# Refining a Minibinder Against SixA

The binder covered a mixed surface on the phosphohistidine phosphatase SixA from Succinivibrio. One part offered tyrosines and nonpolar side chains bordered by acidic groups, while another placed a phenylalanine among charged residues. All structures and binding outcomes described here came from computation, not from experiment.

Target sequence: MRIIVMRHGEAIFCDDDRILSLTGQKEALDTAMQLKSFLGSVNRIICSPKTRAVQTANIVKSVLAESSDLDYLSDLTPSGDVDSVISYVEAVCKPDDTVLLVSHLPLVEYLSYEFVHMKRCSPSFKTACALVIDIEGRKTDFKRFITPFMAPVSYE

The starting design, an 85-residue minibinder with three helices: SQLTPDQFAQRLKDRLDRELEEFFANRPPKFSEEHWQIPRRHFEEAFREQLQQFLPQVRAEVAELNRRGERPSLEDYVRRFNGQI

A model of the two together, with the target as the first chain:
Amino acid sequence: MRIIVMRHGEAIFCDDDRILSLTGQKEALDTAMQLKSFLGSVNRIICSPKTRAVQTANIVKSVLAESSDLDYLSDLTPSGDVDSVISYVEAVCKPDDTVLLVSHLPLVEYLSYEFVHMKRCSPSFKTACALVIDIEGRKTDFKRFITPFMAPVSYE
Amino acid sequence: SQLTPDQFAQRLKDRLDRELEEFFANRPPKFSEEHWQIPRRHFEEAFREQLQQFLPQVRAEVAELNRRGERPSLEDYVRRFNGQI
């Protein structure tokens, strides 16, 4: 299984909601293009129901997973439960799936620790950053950290 | 008597800062102190940045409510901000 943990793009307050800014949209698109270059496609997208996360997920879907519908998971909100997210992924995803999770601080960093069983410290997730993790038993590890408009960091 | 927009904004900030501290008060045993505090610090920084963007809107709304003789509700603003983080 391959997991991508992604923080939503930059958001602004608009009409009693937080929505992606123009900068946040460009960030999400750049990260999506870098993900496409590295891994080609994703076959499952699960996102927080917050507008900014849904908007981010739809931008990435347009690049990586045009046929996939979004799954919404309330445990991907900032106050969500890490163990519930992991249990959901284990219950609904197949071993050969490439799965995108779109979430928020602090959860993206706590998820990153949990997926590798505290083997590595999480990178600092700025908006629209994405961490690629390969789940391979004892070989489970971070593979690539993508920051918008920057060269990616490889963990090999 | 009425709170000024700045006084109300400060009370809102103080309340939300306390809730932020409470959010991280119960570290799960499986997280070491280091694994708990680093993501916490990153979130607290982002939370405070978001609050700074929110407070100008709060001040403007409180000023208008004060002009109309209406009292702003601290709880309503707390719910609005928490629903949006």
């Amino acid at each position: 299984m391959r997991i991508i943990v992604m923080r939503h793009g930059e958001a602004i307050f608009c009409d009693d909601d937080r929505i992606l800014s123009l900068t946040g949209q460009k960030e999400a698109l750049d990260t999506a293009m870098q993900l496409k270059s590295f891994l080609g496609s994703v076959n499952r997208i699960i996102c927080s129901p917050k507008t900014r996360a849904v908007q981010t997920a739809n931008i990435v879907k347009s690049v990586l997973a045009e046929s996939s519908d979004l799954d919404y998971l309330s445990d991907l909100t900032p106050s969500g439960d890490v163990d519930s997210v992991i249990s959901y992924v284990e219950a609904v995803c197949k071993p050969d799936d490439t799965v995108l999770l779109v979430s928020h601080l602090p959860l993206v960093e706590y998820l990153s620790y949990e997926f590798v069983h505290m083997k590595r410290c999480s990178p600092s997730f700025k908006t629209a950053c994405a961490l690629v993790i390969d789940i391979e038993g004892r070989k489970t590890d971070f593979k690539r950290f993508i920051t918008p408009f920057m060269a990616p960091v490889s963990y090999e | 008597s009425q709170l000024t927009p700045d006084q109300f904004a400060q009370r809102l900030k103080d309340r939300l800062d306390r809730e932020l501290e409470e959010f991280f008060a119960n570290r799960p045993p499986k997280f070491s102190e280091e694994h708990w505090q680093i993501p916490r610090r990153h979130f607290e920084e982002a939370f405070r940045e978001q609050l700074q963007q929110f407070l100008p809107q709060v001040r403007a709304e409180v000023a208008e409510l004060n002009r109309r003789g209406e009292r702003p509700s601290l709880e309503d603003y707390v719910r609005r901000f928490n629903g949006q983080i």

Each step mutated the template, meaning the best design so far, and was compared with it. Mutations were carried forward only when the variant became the new template.

## Step 1: R40Y

R40Y, in helix 2, was expected to reduce affinity. Arginine and tyrosine alike only grazed target Tyr110, but binder Phe23 lost its packing with target Ser79, and binder Phe24 with target Pro106 and Tyr110. The cost may therefore have been indirect.

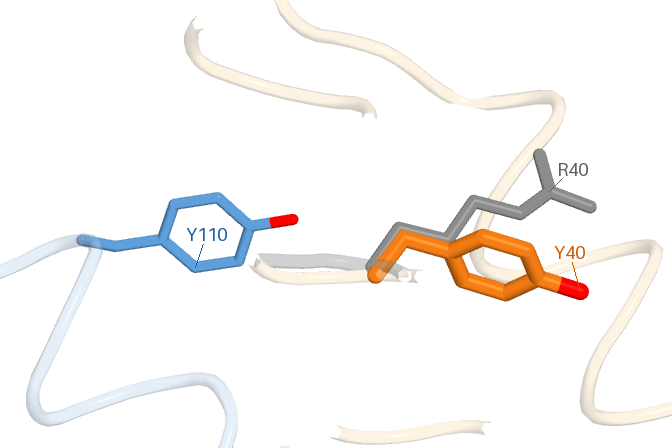
R40Y near target Tyr110, with the old side chain gray, the new one orange and target residues blue. Dashes in these pictures mark polar contacts in a single prediction; the text follows the consensus of the predictions, so the two can differ.

## Step 2: F23R

F23R, in helix 1, was expected to leave affinity essentially unchanged. Phenylalanine had rested against target Ser79 and Pro106, whereas arginine hydrogen-bonded to the backbone of target Pro78. One interaction apparently offset the other, and the template kept Phe23.

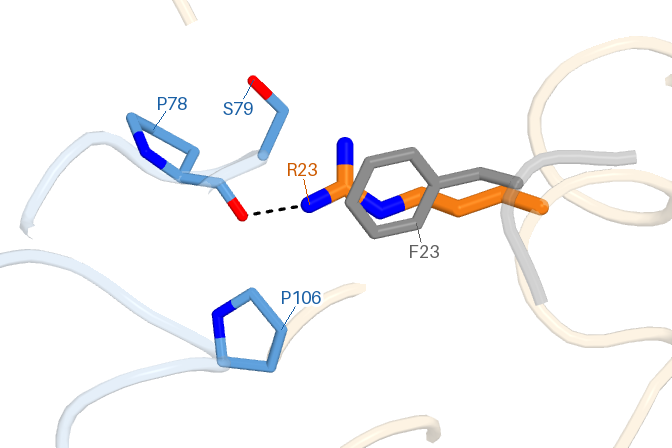
F23R with target Pro78, Ser79 and Pro106.

## Step 3: K30S and H42N

Together, K30S and H42N were expected to reduce affinity sharply. Binder Lys30, in the loop before helix 2, had formed salt bridges with target Asp83 and Glu114, while binder His42 had hydrogen-bonded to target Glu109. The variant could not be placed reliably, and neither mutation could be blamed alone.

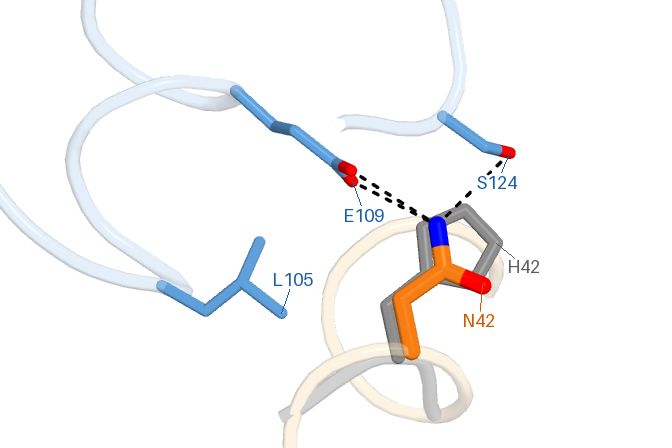
H42N with target Leu105, Glu109 and Ser124.

## Step 4: F23Y and F24Y

The helix 1 pair F23Y and F24Y was expected to reduce affinity greatly. Binder position 23 kept target Ser79 but lost Pro106, and position 24 kept target Pro106 but lost Tyr110. One or both added hydroxyls may have disturbed the fit of these rings.

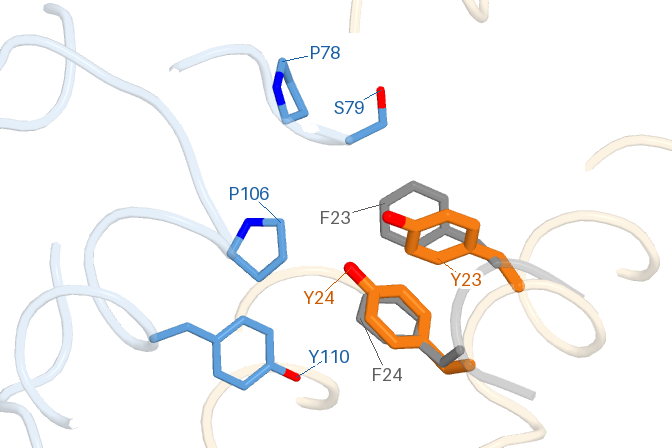
F23Y and F24Y with target Pro78, Ser79, Pro106 and Tyr110.

## Step 5: H35E

H35E, in helix 2, was expected to reduce affinity. Glutamate lay against target Tyr113 and Met118 just as histidine had, so the contacts did not explain the result. A carboxylate may have been poorly suited to these largely nonpolar neighbors.

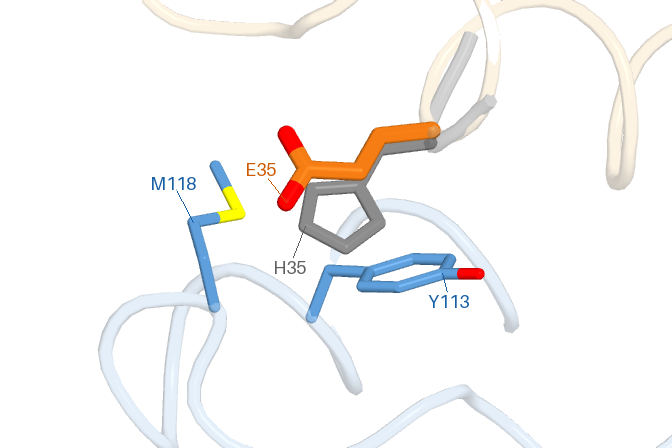
H35E beside target Tyr113 and Met118.

## Step 6: K30L

K30L was expected to reduce affinity severely. Leucine could not reproduce lysine's salt bridges to target Asp83 and Glu114, and no dependable binding arrangement emerged. This single mutation suggested that the loop's positive charge helped position the binder.

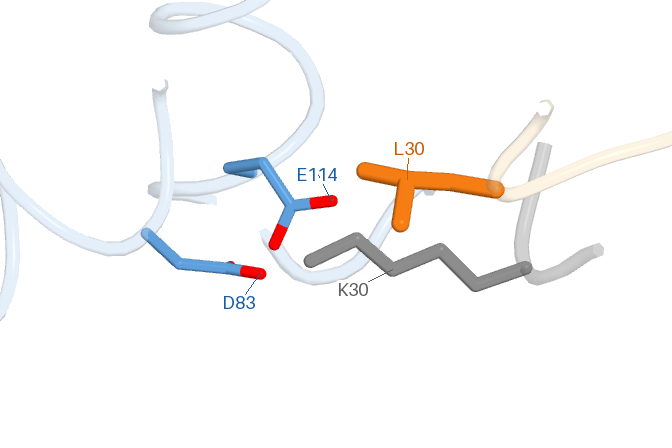
K30L, laid onto the earlier design's pose, with target Asp83 and Glu114.

## Step 7: F43H

In helix 2, F43H was expected to reduce affinity. Histidine still touched target Leu105 and Pro106, but its smaller, more polar ring probably matched them less well. Binder Gln50 also lost its hydrogen bond to target Arg18.

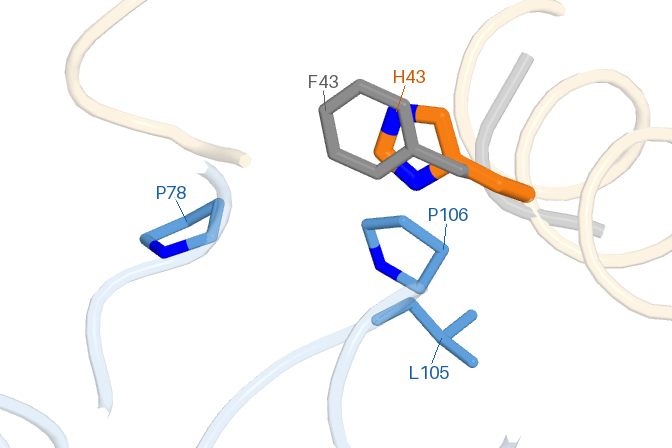
F43H with target Pro78, Leu105 and Pro106.

## Step 8: H42D and Q53E

H42D and Q53E, both in helix 2, were expected to enhance affinity. Binder Asp42 exchanged histidine's hydrogen bond to target Glu109 for one to Ser124 and added packing with target Leu105, although it sat near the like charge of Glu109. Binder Glu53 reached target Phe13, where glutamine had made no lasting contact. Their contributions could not be separated, and both entered the template.

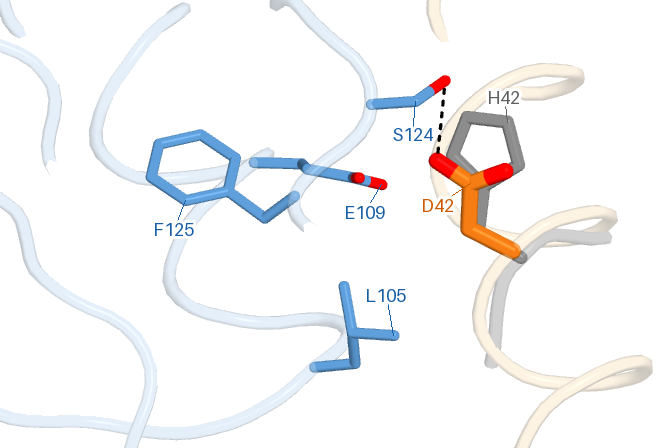
H42D with target Leu105, Glu109, Ser124 and Phe125.

## Step 9: Q84L

Q84L, in helix 3, was expected to enhance affinity. Leucine gave up glutamine's contact with target Asp16, including a hydrogen bond, but retained packing with target Phe13, Asp17 and Arg18 and backbone hydrogen bonds to Arg18 and Arg52. A nonpolar side chain plausibly suited the Phe13 ring better. Leu84 was carried forward.

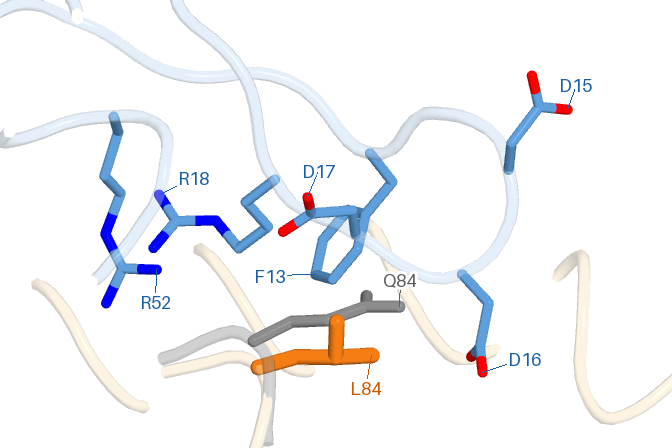
Q84L with target Phe13, Asp16, Asp17, Arg18 and Arg52.

## Step 10: I38L

The helix 2 mutation I38L was expected to reduce affinity. Both isomers touched target Cys121. Nearby, binder Glu34 lost that cysteine while binder Trp36 gained a backbone hydrogen bond to target Tyr110. Such mixed changes offered no clear explanation.

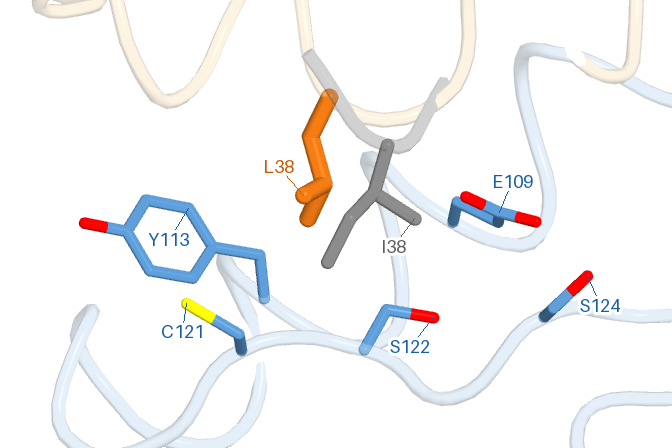
I38L with target Tyr113, Cys121 and Ser122.

## Step 11: H35F and I38L

Combining H35F with I38L was expected to reduce affinity greatly. Binder His35 had nestled against target Tyr113, Met118 and Cys121, with binder Ile38 sharing the cysteine, but the variant's placement was uncertain. Because I38L alone had cost less, phenylalanine probably added to the damage.

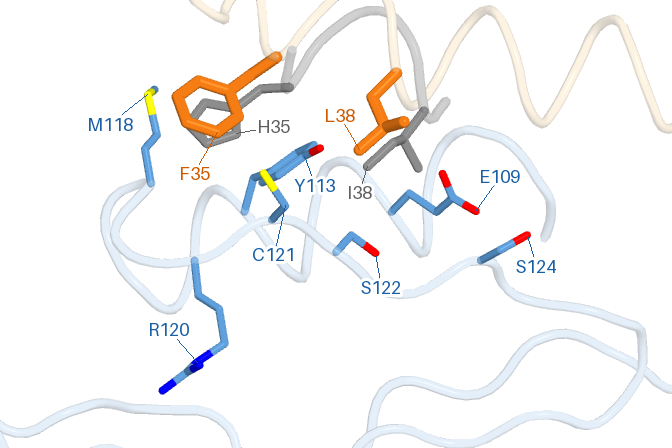
H35F and I38L with target Tyr113, Met118 and Cys121.

## Step 12: F31Y

F31Y, in the binder's loop, was expected to reduce affinity. Phenylalanine had contacted target Tyr110, Tyr113 and Met118, whereas tyrosine kept only Tyr110. The hydroxyl may have prevented the ring from settling into this hydrophobic patch.

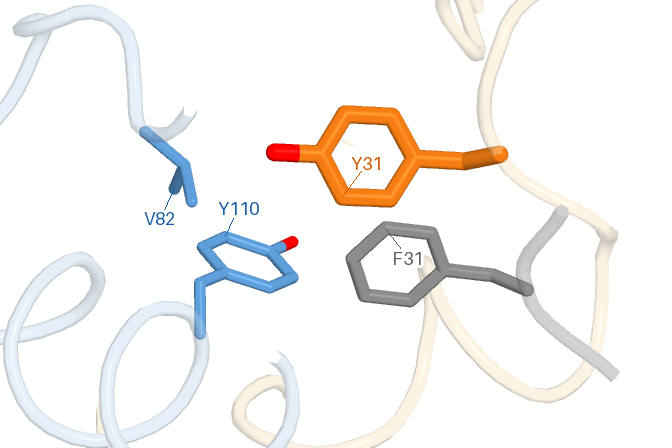
F31Y with target Val82 and Tyr110, the old binder laid onto the new pose.

## Step 13: A46I and I85Q

A46I and I85Q were jointly expected to reduce affinity sharply. Position 46, in helix 2, still only brushed target Arg7 and Leu105, and the binder's terminal residue kept its backbone hydrogen bond to target Arg52. However, the binder shifted, and its Glu53 and Phe54 left target Phe13. Either added bulk or added polarity could have been responsible.

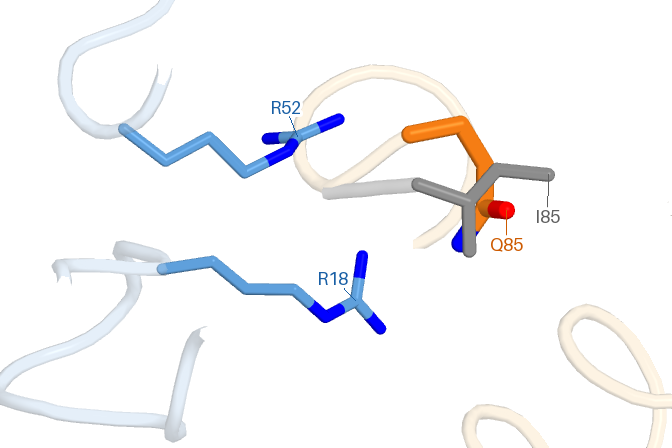
I85Q with target Arg18 and Arg52.

## Step 14: H35F

On its own, H35F was expected to reduce affinity greatly. Phenylalanine gained target Tyr110 but lost Cys121 and the backbone hydrogen bond to Tyr113. Binder Lys30 also lost its salt bridge to target Glu114, suggesting that the larger ring unsettled the neighboring loop.

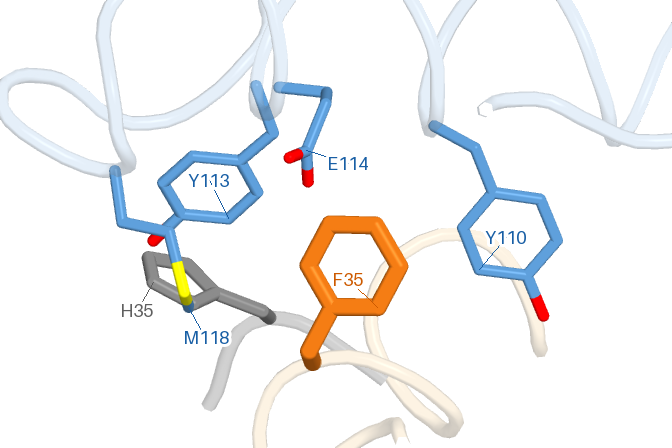
H35F with target Tyr110, Tyr113, Glu114 and Met118, the old binder laid onto the new pose.

## Step 15: K30I and R80Q

Pairing K30I with R80Q was expected to reduce affinity severely. Binder Ile30 found no stable partner in place of target Asp83 and Glu114. In helix 3, Gln80 replaced a salt bridge to target Asp16 with a hydrogen bond. The result fitted earlier losses of Lys30, leaving the share of R80Q unknown.

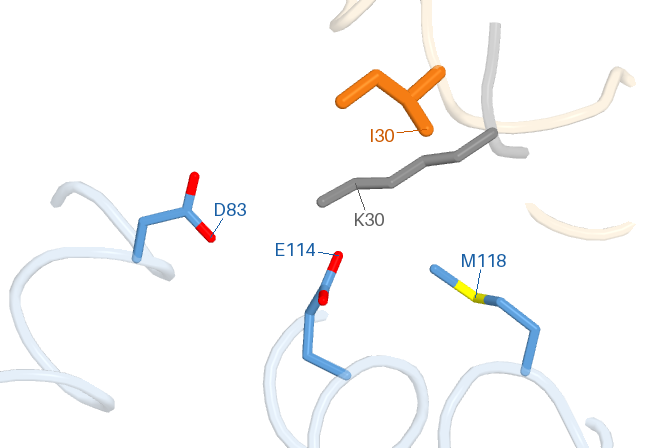
K30I with target Asp83, Glu114 and Met118.

## Step 16: P39V

P39V, in helix 2, was expected to enhance affinity. Valine kept proline's contact with target Tyr110 but not Tyr113. Meanwhile, binder Ser32 gained a backbone hydrogen bond to target Tyr113, and binder His35 gained hydrogen bonds to the backbone of target Glu109 and Ser122. Proline lacks the amide hydrogen used in helical bonding, so replacing it may have let this segment settle differently. Val39 joined the template.

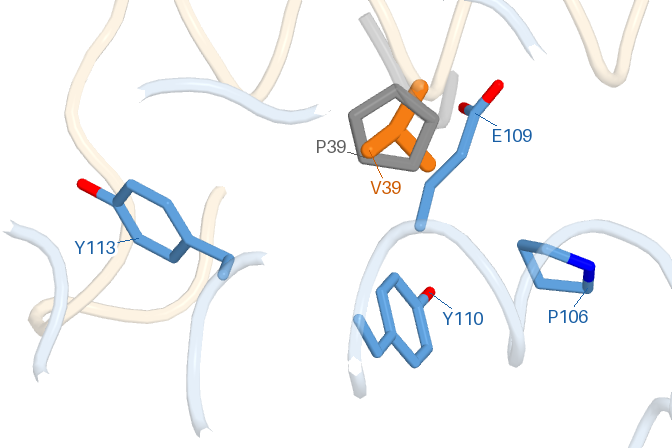
P39V with target Pro106, Glu109, Tyr110 and Tyr113.

## The resulting design

The best design combined P39V, H42D, Q53E and Q84L, which together were expected to enhance affinity greatly over the start. Its interface was predicted with confidence.

Final sequence: SQLTPDQFAQRLKDRLDRELEEFFANRPPKFSEEHWQIVRRDFEEAFREQLQEFLPQVRAEVAELNRRGERPSLEDYVRRFNGLI

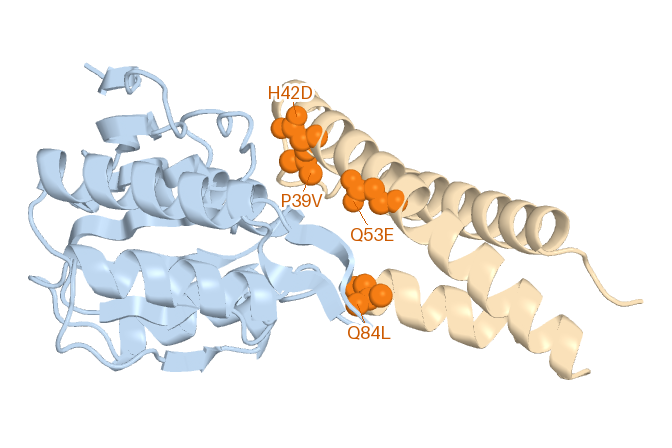
The final complex, with the target pale blue, the binder pale orange and the mutated side chains as orange spheres.

## What the target favored

Around target Tyr110, Tyr113 and Glu114, the predictions favored a positive charge at binder position 30, phenylalanine at 31, histidine at 35, isoleucine at 38 and valine over proline at 39. Near target Leu105, they favored a nonpolar ring at binder position 43 and a hydrogen-bonding aspartate at 42, though the latter was tested only alongside Glu53.

Around target Phe13, the preferred design packed binder Glu53, Phe54 and a hydrophobic Leu84. Its Arg80 paired with target Asp16, and its terminal backbone engaged target Arg18, Lys50 and Arg52.

The predictions disfavored uncharged replacements for binder Lys30, an acid or larger ring at 35, tyrosine at 40, and hydroxyls added at 31 or at 23 and 24 together. Even conservative substitutions could carry a cost, often accompanied by lost contacts elsewhere in the interface.